The target was the bacterial ATP synthase subunit delta.

Target sequence: MSTVVAKRYAQAFFELTEEAGVSEIVQLYMSALDDLHRSSAEFRRLMTNPVITIAEKQRLLDLTLQAKVHAQTLNFLHFLADKQRLDWLPLITSAYMEMCFDRQGLLPATIESNVTLSKTQVEKISERFQQLTGKKIQPDIQVKAEMLGGFKVKINNMIFDHTVEAKLRKFKHSIIND

Starting binder sequence: SDEEEEEEDIAKARSALEEAKRLKASGDSSEAQRELTGAYASLRFVIKVDGHASPEMAELLQEIKKLL

Predicted complex (target, then binder):
Amino acid sequence: MSTVVAKRYAQAFFELTEEAGVSEIVQLYMSALDDLHRSSAEFRRLMTNPVITIAEKQRLLDLTLQAKVHAQTLNFLHFLADKQRLDWLPLITSAYMEMCFDRQGLLPATIESNVTLSKTQVEKISERFQQLTGKKIQPDIQVKAEMLGGFKVKINNMIFDHTVEAKLRKFKHSIIND
Amino acid sequence: SDEEEEEEDIAKARSALEEAKRLKASGDSSEAQRELTGAYASLRFVIKVDGHASPEMAELLQEIKKLL
């Protein structure tokens, strides 16, 4: 299963960056690679197109990233190209960042809302979940215009749904069961 | 197979080592260093993913390290 194998690659990379004392700066570059993969169809095509040879993928990675990422990150991408695992990049970057958060004692939390949340609102949500979980929260804010209102917090595999849709559902359930 | 995959990893690292030696001899020291660094990193990734190093991989890793 690609998720399990992707975690092995991420773990290996994480351990090597920890040994070199660069795991935190590499975390920034892994986050930037994740953003690039989400936003650039050209980058996704480079990662997944089997017609592009391994050597050409490595050359294009050098041209695109050599001055913008830590050398260990670029070496890791070359390794993934050699192993024909570049298409796993989003799984690998996600797993690497989770390992960094775990080492840092941070609990990543996705906060979904239909509007941009203020810094104060994000801090209040983070403080509440820090009290509930006992860990410092690393928020990732995602604006989803299709939501009616309120917010949803996803921590690990748990969902704390404070949306208008959830409140209407609870109200409907209360009426039906009465 | 694991043995076939290991042979490929070793062959690739040896090819990079020989290319680095050729580049040093031709005066391309910066490119030689990049080849050595890449090969070193690749072998370390393989060993970490596998969880161990064969004697042949360990010797190759040390040989590359001496030239870095």
């Amino acid at each position: 299963m690609s998720t399990v194998v992707a975690k092995r690659y991420a773990q290996a990379f994480f351990e090597l960056t920890e040994e070199a004392g660069v795991s935190e700066i590499v975390q920034l570059y892994m986050s930037a690679l994740d953003d690039l993969h989400r936003s650039s169809a050209e980058f996704r095509r480079l990662m997944t197109n089997p017609v592009i040879t391994i050597a050409e993928k490595q050359r294009l990675l050098d041209l695109t990233l050599q001055a913008k990422v830590h050398a260990q990150t670029l070496n890791f991408l070359h390794f993934l190209a050699d192993k024909q695992r570049l298409d796993w990049l989003p799984l690998i970057t996600s797993a690497y960042m989770e390992m960094c958060f775990d080492r840092q004692g941070l609990l990543p939390a996705t906060i979904e809302s239909n509007v941009t949340l203020s810094k104060t609102q994000v801090e209040k949500i983070s403080e509440r979940f820090q009290q509930l979980t006992g860990k410092k929260i690393q928020p990732d804010i995602q604006v989803k215009a299709e939501m009616l209102g309120g917010f949803k917090v996803k921590i690990n595999n748990m969902i704390f749904d404070h949306t208008v849709e959830a409140k209407l559902r609870k109200f409907k359930h209360s009426i039906i069961n009465d | 197979s694991d043995e076939e995959e290991e042979e490929e990893d070793i062959a690739k690292a040896r090819s990079a080592l020989e290319e680095a030696k050729r580049l040093k001899a031709s005066g391309d020291s910066s490119e030689a260093q990049r080849e050595l660094t890449g090969a070193y990193a690749s072998l370390r990734f393989v060993i970490k993913v596998d969880g161990h190093a064969s004697p042949e991989m360990a010797e190759l890793l040390q040989e590359i390290k001496k030239l870095l």

Every structure and effect described here was predicted by a model, and none was tested by experiment.

## Design 1: position 45

We began with F to L at position 45, which matched the baseline, our starting binder, in predicted binding. From the binder's second helix, F45 had rested against the target's F13, L16, N75, F76 and F79. Leucine kept all but N75 and added A12, while the binder's A41 also left N75. This largely hydrophobic patch apparently accepted either side chain. We kept the baseline.

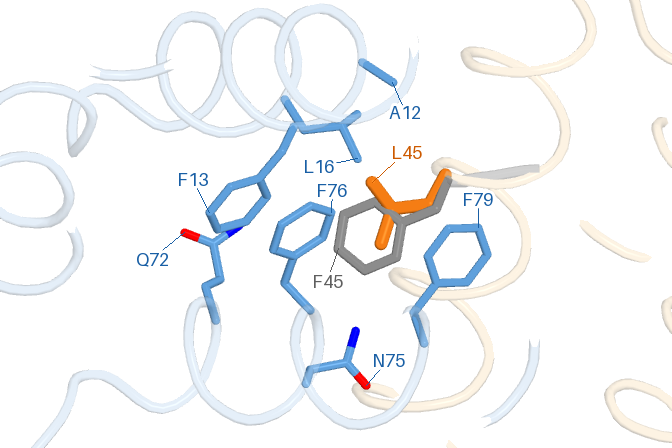
F to L at position 45 beside target A12, F13, L16, Q72, N75, F76 and F79, with the old side chain gray, the new one orange and target residues blue. These views use one predicted model apiece and draw its polar contacts as dashes; only those that persist from model to model count as bonds in the text.

## Design 2: position 59

It seemed that E to Q at position 59 left predicted affinity where it was. Neither residue made lasting contact with the target from this spot on the third helix, which probably explained why the charge mattered little. The mutation was not retained.

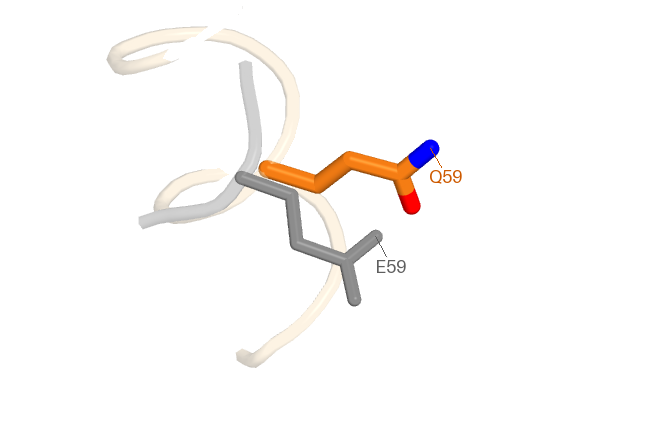
E to Q at position 59, with no target residue near enough to draw.

## Design 3: position 38

G to D at position 38 left the binder's modelled hold looser than the baseline's. The glycine, on the second helix, had only grazed the target's N75, and aspartate found no steady partner. Burying a charge at the edge of the interface may have been costly, though the contacts alone did not settle it. Glycine stayed.

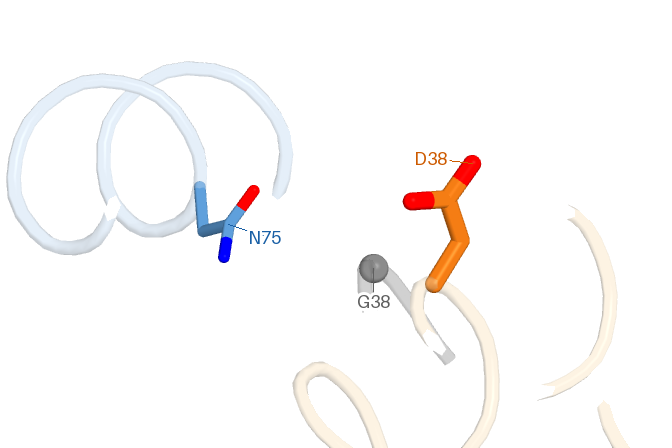
G to D at position 38, with target N75.

## Design 4: position 48

With K to A at position 48, predicted binding deteriorated. This second-helix lysine had done two jobs: its carbon chain lay against the target's A12 and L16, and its charged tip formed salt bridges with E15 and E19. Alanine reached only A12.

Elsewhere, the binder's S42 gained contact with the target's F79 and its F45 with A12, while its A41 and F45 lost N75. Those shifts apparently could not make up for the missing lysine, so we kept K48.

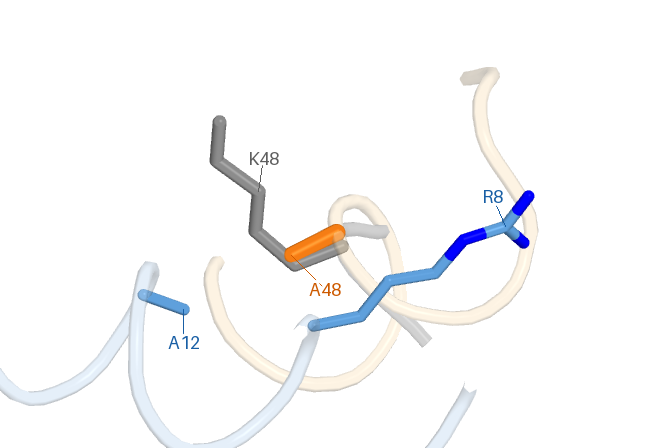
K to A at position 48, with target R8 and A12 and the old binder laid onto the new pose.

## Design 5: position 45

Judged against the baseline, F to Y at position 45 gave a computed hold that was neither firmer nor looser. Tyrosine sat on the same hydrophobic patch, trading the target's N75 for A12. The binder's S42 picked up F79, and its K48 exchanged L16 for Q11. Meanwhile, the binder's A41 left N75 and its K12 lost a salt bridge to D82. Gains and losses may have cancelled, and the baseline stood.

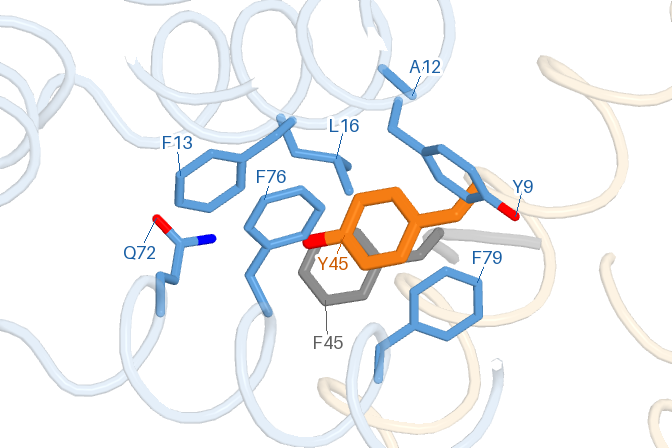
F to Y at position 45, with target Y9, A12, F13, L16, Q72, F76 and F79.

## Design 6: position 34

Swapped into the baseline, R to S at position 34 did not appreciably alter predicted binding. Neither the long, charged arginine nor the small serine engaged the target consistently from this part of the second helix. We set the mutation aside.

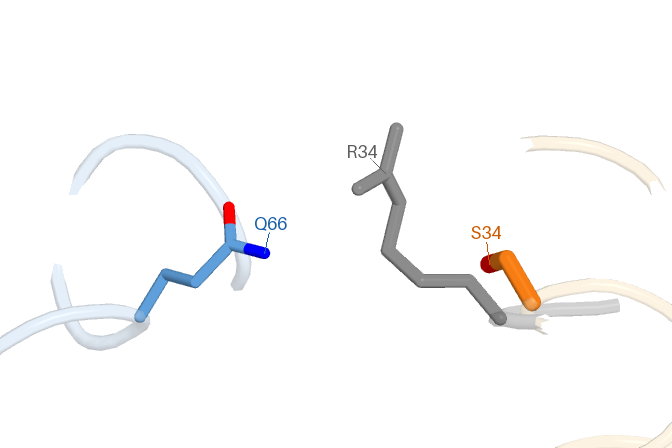
R to S at position 34, with target Q66.

## Design 7: position 4

Next came E to D at position 4, which performed about as well as the baseline in predicted binding. It shortened an acidic side chain on the first helix, with no stable target contact before or after. The baseline was unchanged.

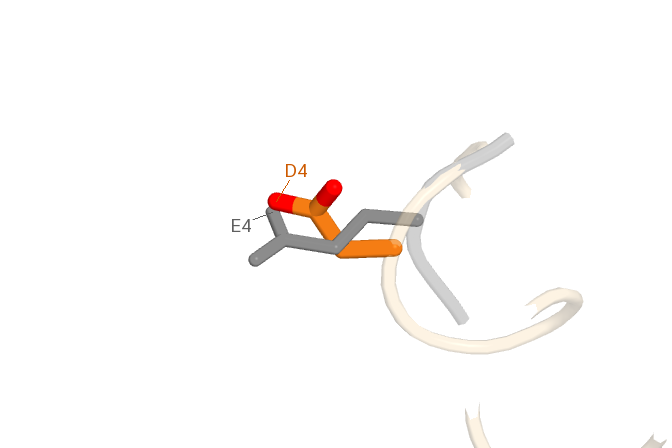
E to D at position 4, with no target residue within drawing range.

## Design 8: position 46

V to Y at position 46 appeared to leave computed affinity lower. On the second helix, both valine and tyrosine leaned on the target's F79, so the contacts offered no clear explanation. Perhaps the large ring fitted poorly where a compact side chain had been enough. Valine remained.

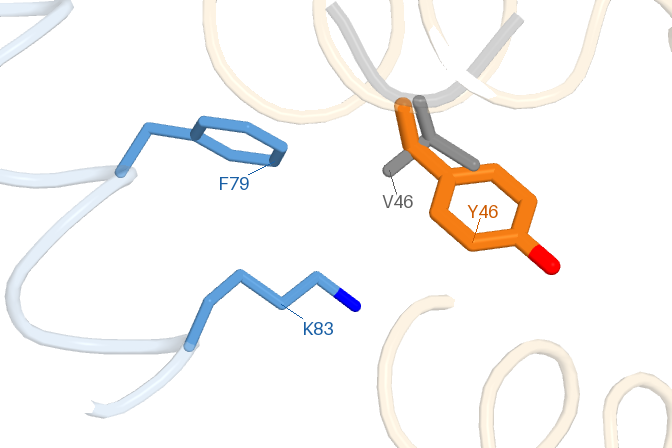
V to Y at position 46, with target F79 and K83.

## Design 9: position 42

S to M at position 42 left the predicted hold much as it was. Serine, also on the second helix, just brushed the target's F79, and methionine did no more. A longer, greasier side chain thus bought no real packing here, and we did not carry it forward.

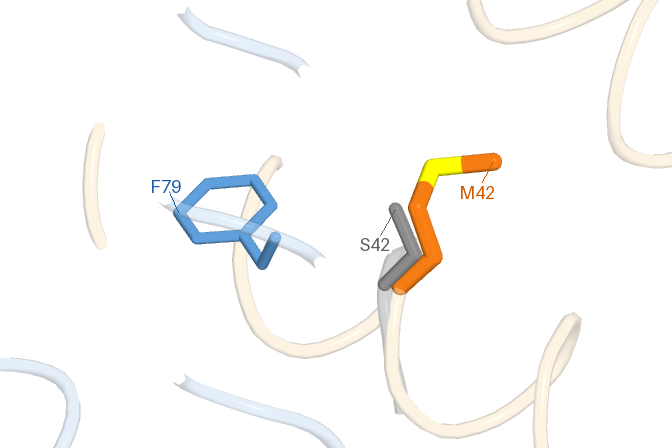
S to M at position 42, with target F79.

## Design 10: position 12

With K to E at position 12, predicted binding deteriorated sharply. The binder's K12, on the first helix, had lain against the target's D82 and formed a salt bridge with it. With glutamate, the binder could not be placed reliably on the target, so we had no new contacts to read. Removing a positive partner for D82 and adding a like charge was a plausible cause. We kept lysine.

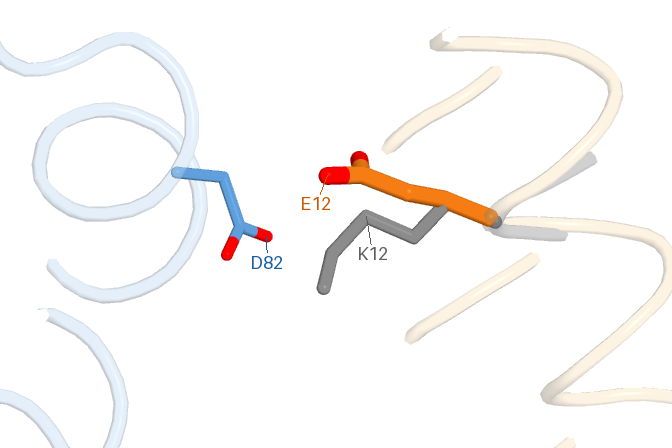
K to E at position 12, with target D82.

## Design 11: position 5

Compared with the baseline, E to R at position 5 gave a looser modelled hold. The first-helix glutamate had paired with the target's K83, whereas arginine made no lasting contact. That positive lysine seemed to call for an acidic partner, and E5 stayed.

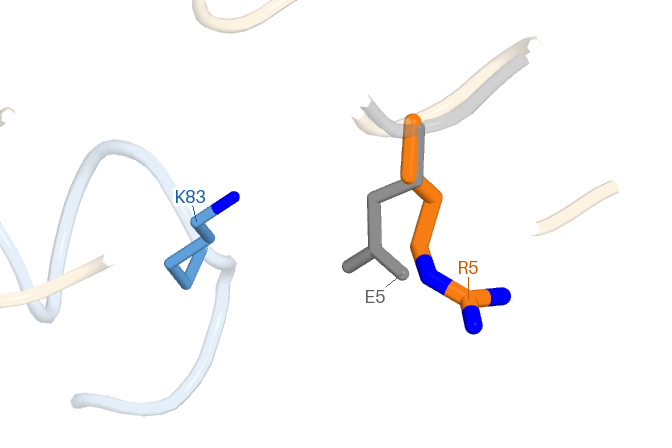
E to R at position 5, with target K83.

## Design 12: position 12

Introducing K to M at position 12 severely impaired predicted binding. Methionine resembles lysine in shape but has no charge, and it still rested against the target's D82 while losing the salt bridge. Together with the glutamate result, this suggested that the positive charge mattered. Design 5 had lost the same bridge without penalty, however, so that single pairing may not have been the whole story. Lysine again stayed.

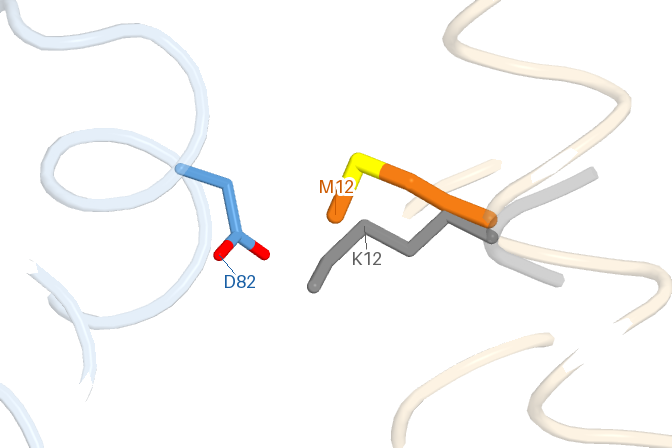
K to M at position 12, with target D82.

## Design 13: position 9

D to A at position 9 underperformed the baseline in predicted binding. The binder's D9, a helical turn from E5, had formed another salt bridge with the target's K83, while alanine had no steady contact. The second helix's contacts shifted too: F45 gained the target's A12, A41 and F45 lost N75, and K48 lost L16. E5 alone apparently did not suffice for K83, so we retained the aspartate.

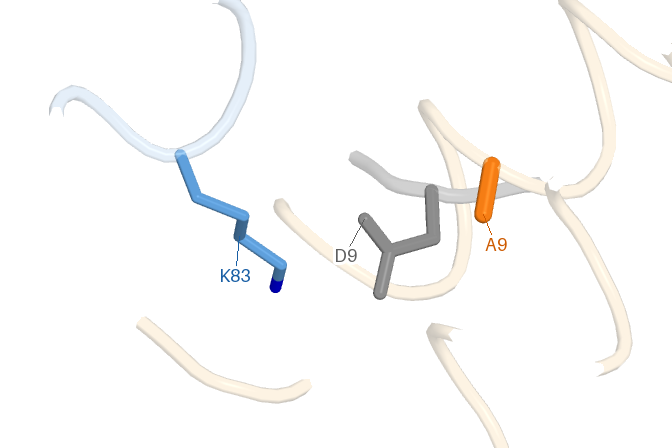
D to A at position 9, with target K83.

## Design 14: position 9

It seemed that D to L at position 9 also left predicted affinity lower. Leucine lost the bridge to the target's K83 and found no replacement. The shifts seen with alanine recurred, and the binder's Y40 additionally met the target's L16. Since both a small and a large nonpolar residue fell short, the missing charge was the likely reason. D9 stayed.

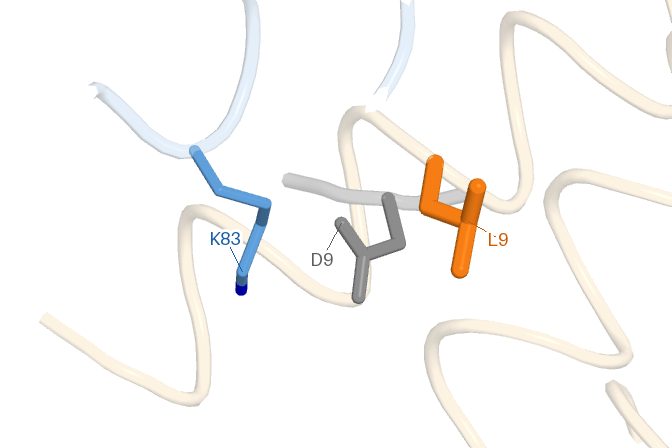
D to L at position 9, with target K83.

## Design 15: position 44

R to F at position 44 left the modelled hold tighter than the baseline's. The second-helix arginine had lain against the target's L16 and formed a salt bridge with E19. Phenylalanine gave up that bridge and nestled against E15 and L16. One turn away, the binder's Y40 now packed against L16 and E19 and hydrogen-bonded to E19. The binder's A41 and F45 lost N75, and its K48 lost L16.

The two rings probably covered L16 and the carbon portions of the glutamates well enough to outweigh the losses, with Y40 giving E19 a new polar partner. This design became the baseline.

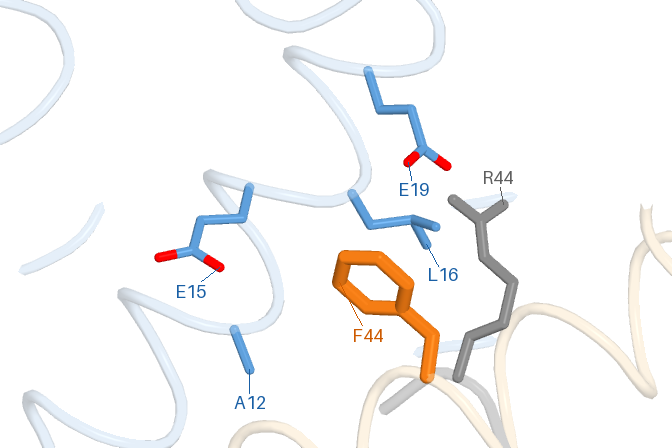
R to F at position 44, with target A12, E15, L16 and E19.

## Design 16: position 45

With F to L at position 45, now alongside F44, predicted binding improved. Both side chains touched the target's A12, F13, L16, F76 and F79, so the contacts did not explain the gain. Leucine may simply have fitted better once its neighbour was aromatic. A mutation that had been neutral in the starting binder helped in this setting, and we kept it.

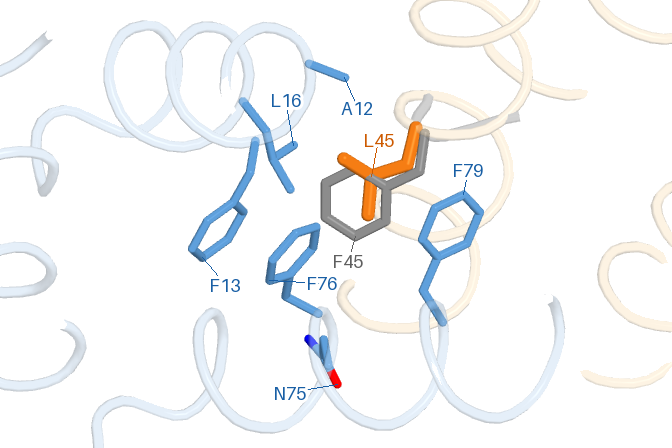
F to L at position 45, with target A12, F13, L16, N75, F76 and F79.

## What the target asked of a binder

That design was the best overall. It carried R to F at position 44 and F to L at position 45, and was predicted, with a confident interface, to bind far better than the starting binder.

Final binder sequence: SDEEEEEEDIAKARSALEEAKRLKASGDSSEAQRELTGAYASLFLVIKVDGHASPEMAELLQEIKKLL

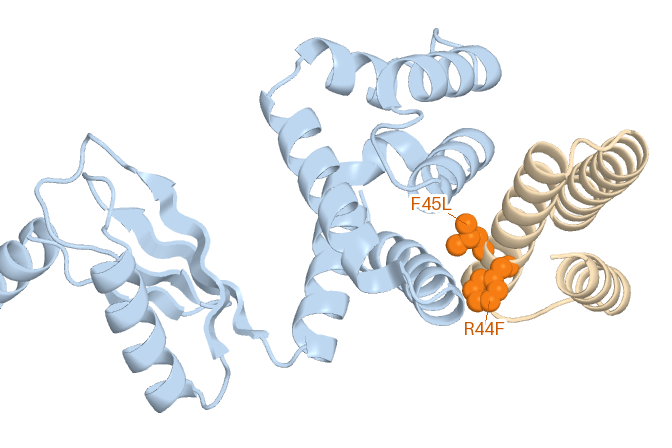
The final complex, with the target pale blue, the binder pale orange and the side chains that differ from the start as orange spheres.

The predictions favored a hydrophobic centre on the binder's second helix. L45 sat against the target's A12, F13, L16, F76 and F79, while the aromatic F44 and Y40 covered L16 and reached E15 and E19, respectively. The compact V46 rested on F79. The binder's V49, never mutated, touched the target's Y9 and F79 and made a backbone hydrogen bond to R8.

Around that centre, the predictions favored complementary charges: acids at binder positions 5 and 9 for the target's K83, lysine at 48 for E15, and especially lysine at 12 for D82. They argued against removing or reversing those charges, placing aspartate at 38, or putting tyrosine at 46. The mutations tried at 4, 34, 42 and 59 made little difference. The one charge profitably given up was at 44, where aromatic packing took its place and a neighbouring tyrosine took over its partner.